# Reading a nanobody interface with ParE

A glutamate stands out on one helix of the plasmid stabilization system protein ParE from Sphingobacteriaceae, offering its carboxylate amid leucine, valine and tyrosine side chains. This surface is the target for a series of nanobody mutants. All structures and binding changes here come from a computer model, and none was measured at the bench.

Target sequence: MQYTLSFTPEAEDTYDSLSSQLVERWGERFVLKFEGRVSKALDTLSRTPFLYPVAIEETQIRKCIVHNNCSILYKVDGRIVTVICFWDNRQEPLFNI

Starting nanobody: EVQLVESGGGVVQPGGSLRLSCAASGFHFKFGIMSWVRQAPGKGPEWVSSISDASGTTMYADSVKGRFTISRDNSKNTLYLQMNSLRPEDTALYYCAKDLYPGGSPERSSQGTLVTVSS

Modelled complex:
């Protein structure tokens, strides 16, 4: 059973920002490998979104750790998986409003 | 289900040009990386080029730098390879690959499109 992925504007913005920072820090080879891992993780979310644990109980937001530098925060509502943001694991938590 | 369909191959003289297309479906084309791989007769697969939209990154094998240009159109879910100044050694089956990075192990999941460069 396949779920439909939906991306918030924040998810798109955080992905672009993180990818650009990683290119500057670690170079093109590393960032391409990283982006491949993200794509494979998104494929997994579209098939088995409950594989990864709930990180925030109140909102049922789940966390998929893709790499030391990135987690995917998402939630599941029916057959829709909403990707909320891409979180940089190496920095202090960002406050989102 | 992921589907990749290549087109645009053919027979061309040395010095000529071709533009390959790869129509993609069944995944979120905007995220991740797309690559071109080629396999010449009697040889193993050779990574040619990779592109990512988010990081603005393109990379090329040394053998094709300056002659080939990878690009993508997210509105059409299509990957392209513009091949200029073609040489006989560019003769190969070309296929696109999802999530293949320049050091990864290519596995073909599509039929590919044949490019033959001969005089």

Numbering runs sequentially along each chain and follows no antibody scheme. At the start, binder S52 and S55 hydrogen-bond to that glutamate, target E35. Around it, the binder's CDR1 loop covers target F7, Y15 and L42, its CDR2 region lies over target E28 and L32, and its CDR3 reaches target K33, S39 and D43.

## 1. I33V

Problem: What does trimming a methyl group from CDR1 with I33V do?

Solution: It is predicted to improve binding. Isoleucine rests against target L32, whereas valine meets both L32 and E35. Binder S55 also gains target V23, and binder Y101 gains target L32, so the smaller side chain may let the loops settle closer. The swap is kept.

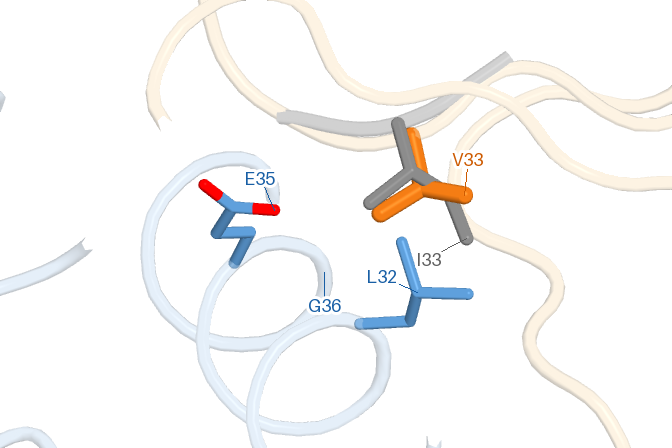
I33V beside target L32, E35 and G36, with the old side chain gray, the new one orange and target residues blue. Dashes in these pictures mark polar contacts in a single prediction; only those that persist from model to model count as bonds in the text.

## 2. T58Y and P102D

Problem: How do T58Y, at the end of CDR2, and P102D, in CDR3, fare together?

Solution: The mutant greatly underperforms in silico and cannot be placed reliably. Binder T58 only grazes target E28, while binder P102 lies against target L32 and hydrogen-bonds through its backbone to target R29. A charge beside that leucine may be costly, but neither swap is tested alone.

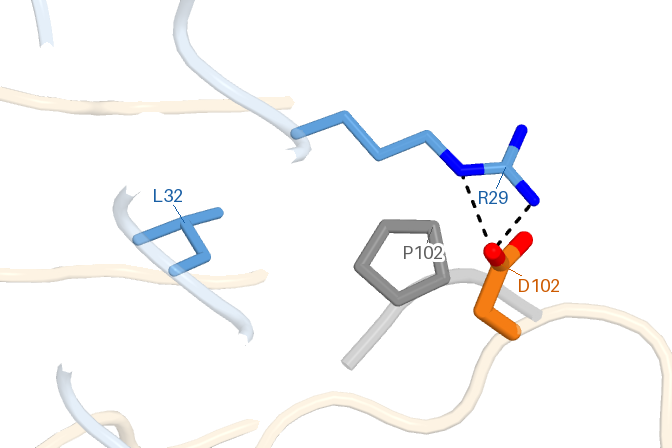
P102D with target R29 and L32.

## 3. G32H

Problem: What happens when G32H gives a CDR1 glycine a side chain?

Solution: By the model, this mutant is less likely to bind. Glycine only brushes target E35 and S39, whereas histidine presses against S39. Binder F31 gains contacts with target E12 and S39, but binder K98 loses its hydrogen bond to S39, and binder T57 and D99 leave target V31 and K40, respectively. The ring probably displaces its neighbors.

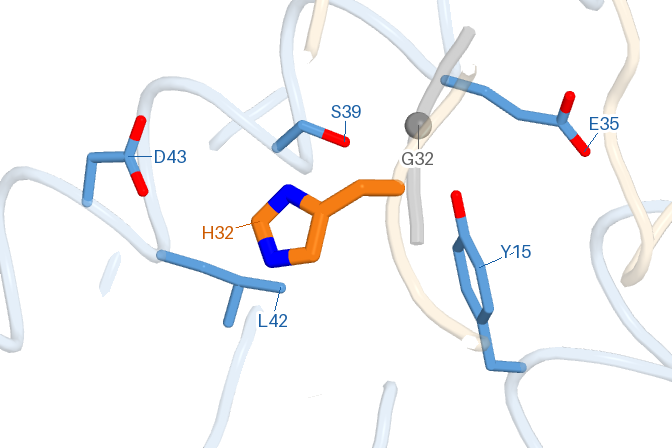
G32H among target Y15, E35, S39, L42 and D43.

## 4. H28M

Problem: H28M puts a flexible, nonpolar side chain in CDR1. How does it compare?

Solution: It outperforms the best design so far in silico. Histidine touches target L5, and methionine instead meets F7 on the same strand. Methionine suits aromatic rings, which may outweigh binder F31 losing target F86 and binder S55 losing target V31. H28M joins I33V.

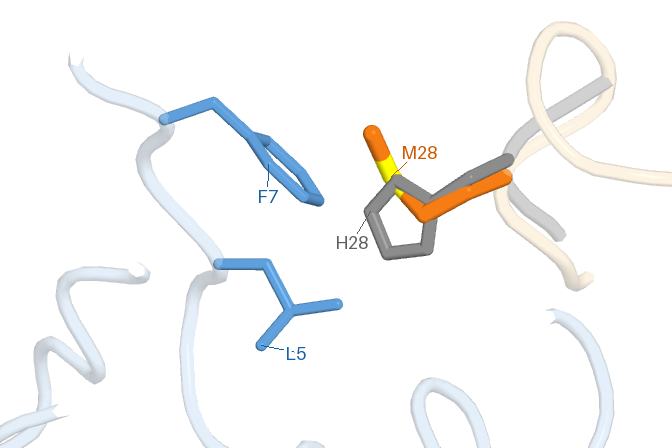
H28M next to target L5 and F7.

## 5. G32T and S50Y

Problem: What follows from enlarging two small residues, with G32T in CDR1 and S50Y at the edge of CDR2?

Solution: The pair is predicted to impair binding severely, and no dependable complex emerges. Binder G32 and S50 only skim target S39 and L32, respectively. Crowding is plausible and would agree with G32H, though either swap could be responsible.

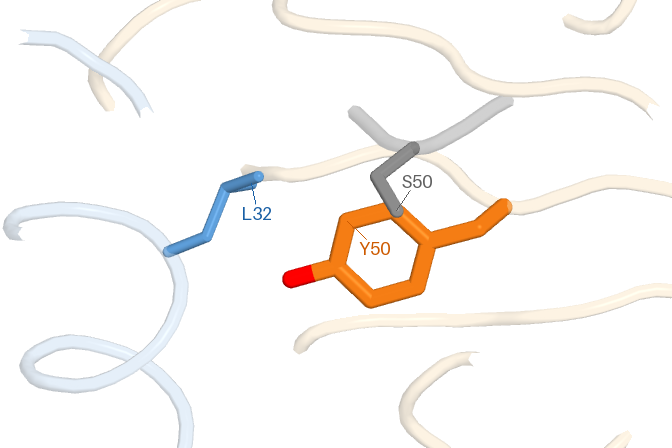
S50Y and target L32.

## 6. A54F and Y101W

Problem: How does the design respond to more aromatic bulk, from A54F in CDR2 and Y101W in CDR3?

Solution: It becomes far less likely to bind, by the model. Binder F54 keeps alanine's contact with target Y15 and adds D16. Binder W101 keeps tyrosine's contacts with target L32 and K33 and adds G36. These gains do not explain the decline or show which swap causes it.

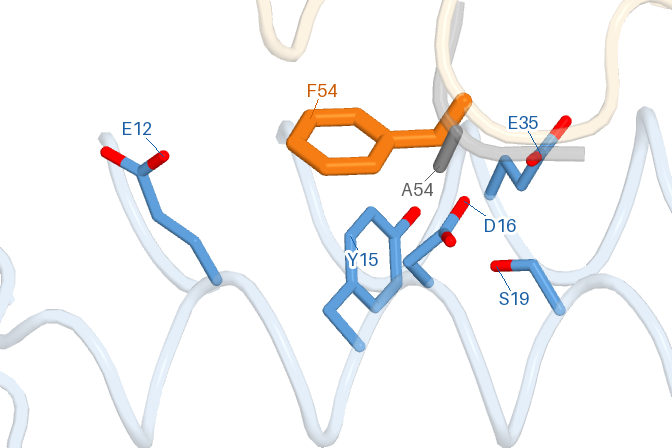
A54F near target E12, Y15, D16, S19 and E35.

## 7. T57I

Problem: T57I keeps a branched side chain in CDR2 but removes its hydroxyl. What is the effect?

Solution: In silico, the mutant underperforms by a wide margin. Threonine sits against target E28 and L32. Isoleucine retains both and adds target V31, while binder K30 gains a salt bridge to target E12. The contacts offer no clear cause, although a polar group may better suit the neighboring target E28.

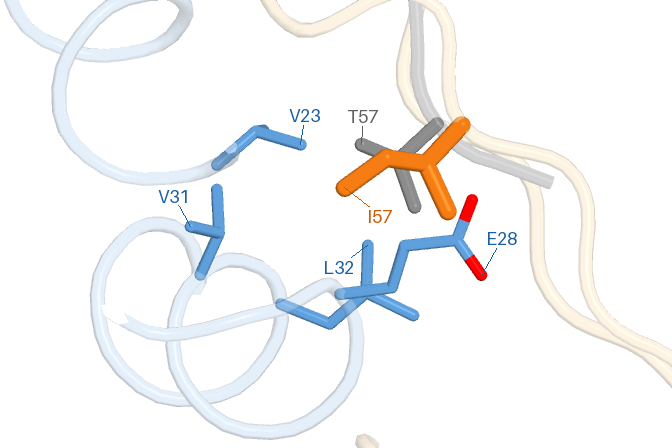
T57I with target V23, E28, V31 and L32.

## 8. Y101L

Problem: What comes of trading an aromatic CDR3 residue for an aliphatic one with Y101L?

Solution: Predicted binding is strongly impaired. Tyrosine spans target L32 and K33, but leucine reaches only K33. Binder D99 also loses target K40, while binder K30 pairs with target E12. The lost packing may contribute, but one mutant cannot show which contact matters.

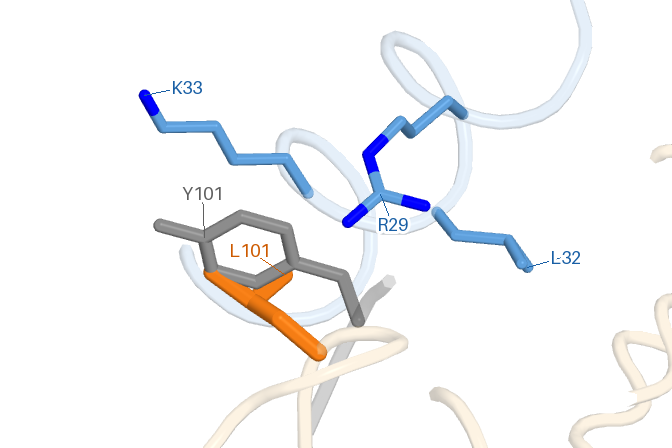
Y101L beside target R29, L32 and K33.

## 9. M59Q and D99A

Problem: Where do M59Q, just past CDR2, and D99A, in CDR3, leave the design?

Solution: The model rates it much less likely to bind and finds no convincing placement. Binder M59 normally covers target E28, R29 and L32. Binder D99 sits near the like charge of target D43, but it also touches target G36 and K40 and hydrogen-bonds to S39. Any relief from repulsion seems outweighed by losing those interactions, by the more polar glutamine, or by both.

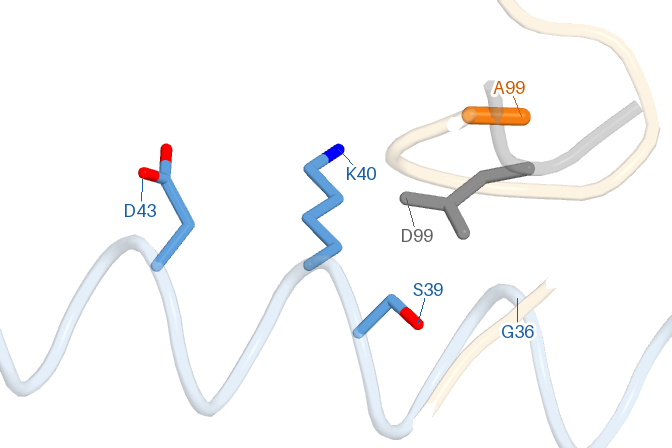
D99A facing target G36, S39, K40 and D43.

## 10. S55Y

Problem: S55Y moves a CDR2 hydroxyl onto the end of a ring. How does that play out?

Solution: The mutant underperforms badly in silico, leaving its position on the target uncertain. Binder S55 nestles against target S19 and hydrogen-bonds to target E35 through backbone and side chain. Tyrosine is probably too long to reproduce that geometry.

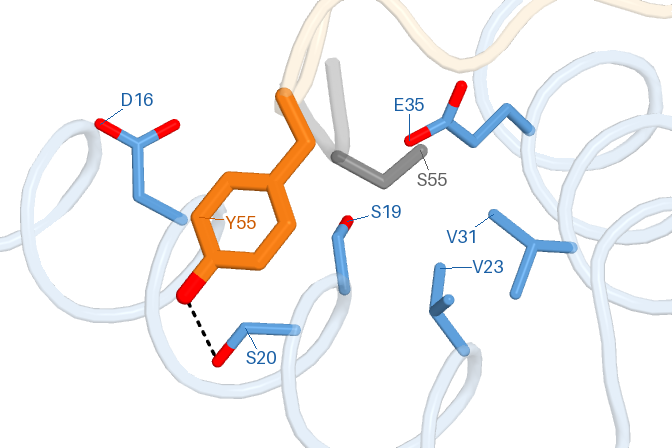
S55Y among target D16, S19, S20, V23, V31 and E35.

## 11. M59G

Problem: What if M59G removes the side chain just past CDR2 altogether?

Solution: This is predicted to impair binding greatly. Methionine stretches across target E28, R29 and L32, whereas glycine scarcely reaches E28 and L32. Binder S55 loses its backbone bond to target E35, and binder D99 and Y101 lose target G36 and L32, respectively. New contacts from binder K30 and S50 apparently cannot compensate, which suggests that methionine supports the wider interface.

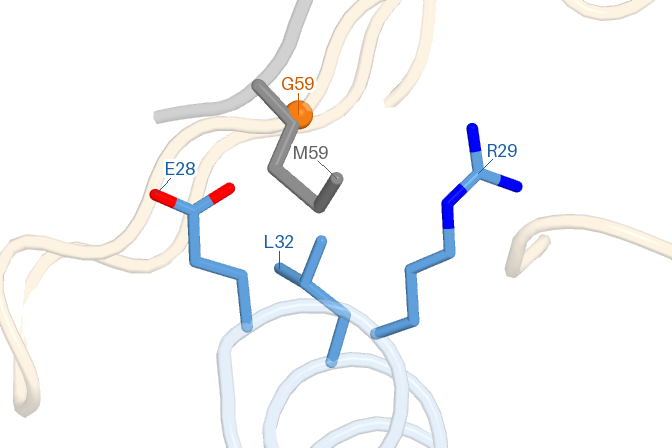
M59G with target E28, R29 and L32.

## 12. S55Q

Problem: How does S55Q, which offers a flexible amide in CDR2, compare with serine?

Solution: The mutant is far less likely to bind, by the model, and has no trustworthy bound structure. Glutamine can donate hydrogen bonds, but its extra length probably fits poorly where serine meets target S19 and E35.

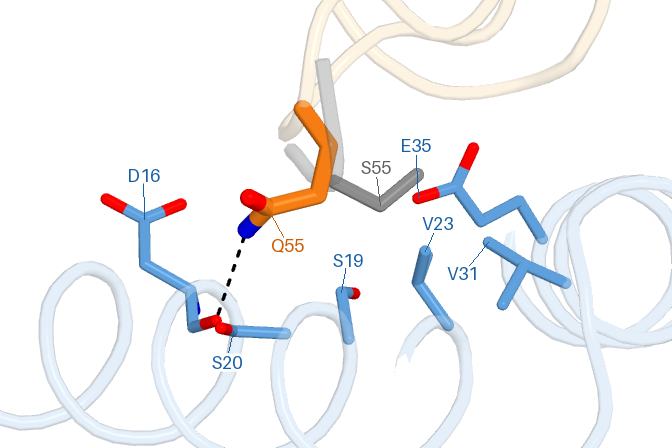
S55Q near target S19, V23, V31 and E35.

## 13. S55K

Problem: What does a positive charge at the same position, S55K, bring?

Solution: It brings a steep drop in predicted binding, and the model settles on no clear arrangement. Lysine could in principle pair with target E35, but opposite charge seems a poor substitute for serine's short-range hydrogen bonding.

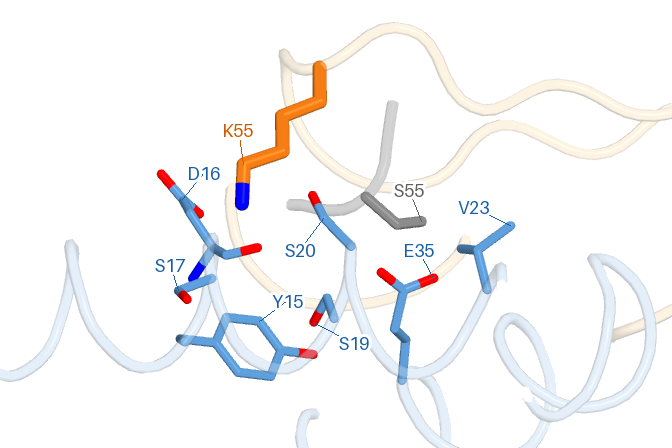
S55K laid onto the earlier design's pose, with target Y15, D16, S19 and E35.

## 14. F31Y and Y101N

Problem: What is the result of combining F31Y in CDR1 with Y101N in CDR3?

Solution: This mutant is more likely to bind, by the model, and both swaps are carried forward. Binder Y31 keeps phenylalanine's contacts with target F7, Y15 and L42. Binder N101 keeps target K33 but gives up L32, just as leucine does, so that loss alone cannot explain Y101L. The contacts do not account for the gain, and neither swap can take sole credit.

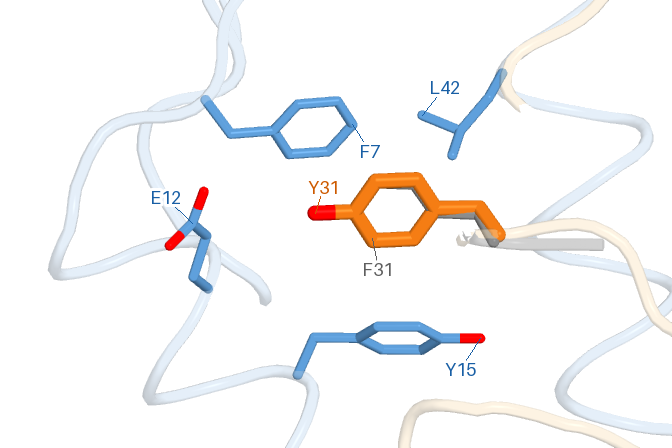
F31Y among target F7, E12, Y15 and L42.

## 15. S55R

Problem: On this new background, how does S55R in CDR2 perform?

Solution: It heavily underperforms the best design so far in silico, with no reliable docking. Serine here touches target S19 and V23 while hydrogen-bonding to E35. Arginine often pairs well with glutamate, but like tyrosine, glutamine and lysine, it probably needs more room than this spot offers.

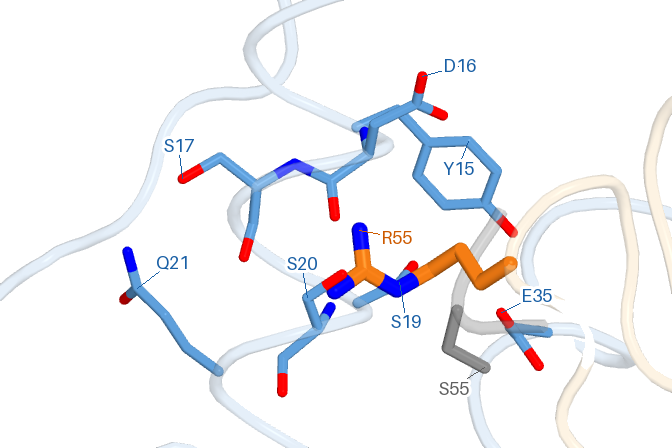
S55R laid onto the earlier design's pose, with target Y15, D16, S19 and E35.

## 16. F27L

Problem: What changes when F27L replaces a ring near the start of CDR1?

Solution: The swap is predicted to impair binding sharply. Phenylalanine makes only glancing contact with target D43, and leucine has no consistent partner on the target. Binder V33 trades target G36 for L32, and binder D99 loses target K40. Direct contact explains little, so the ring may instead help shape the loop.

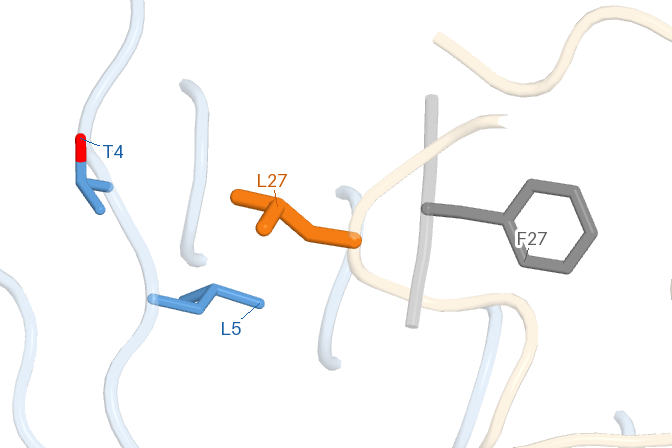
F27L with the old binder laid onto the new pose, showing target T4 and L5.

## What ParE asks of a binder

The best design overall carries H28M, F31Y, I33V and Y101N. By the model, it is far more likely to bind than the start, and its interface is predicted with confidence.

Final nanobody: EVQLVESGGGVVQPGGSLRLSCAASGFMFKYGVMSWVRQAPGKGPEWVSSISDASGTTMYADSVKGRFTISRDNSKNTLYLQMNSLRPEDTALYYCAKDLNPGGSPERSSQGTLVTVSS

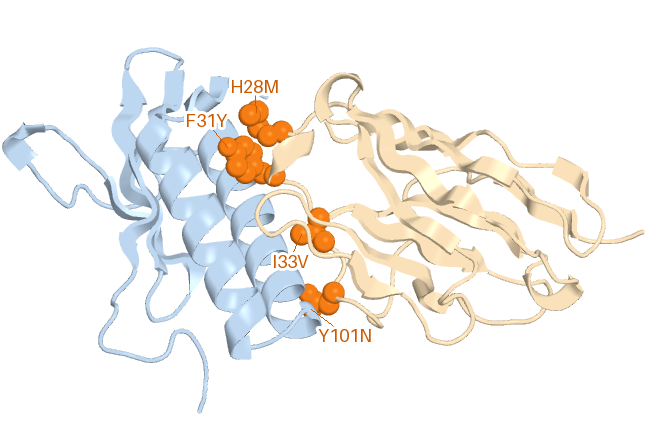
The whole final complex, with the target pale blue, the binder pale orange and the side chains that differ from the start as orange spheres.

The predictions favor small hydrogen-bond donors around target E35, supplied by binder S52 and especially S55. They also favor hydrophobic cover, with binder M28 on target L5 and F7, an aromatic ring at binder 31 against target F7, Y15 and L42, and binder M59 across target E28, R29 and L32. Binder K98 and D99 provide polar contacts to target S39, and K98 forms a salt bridge with target D43.

Elsewhere on the binder, the preferred design keeps compact residues at G32, V33, A54 and T57, along with F27 and P102. Its N101 is supported only in combination with Y31. The predictions argue against long side chains at binder 55, bulk at 32, isoleucine at 57, glycine at 59 and leucine at 27 or 101. On this surface, a larger side chain that touches more of the target is often predicted to bind worse.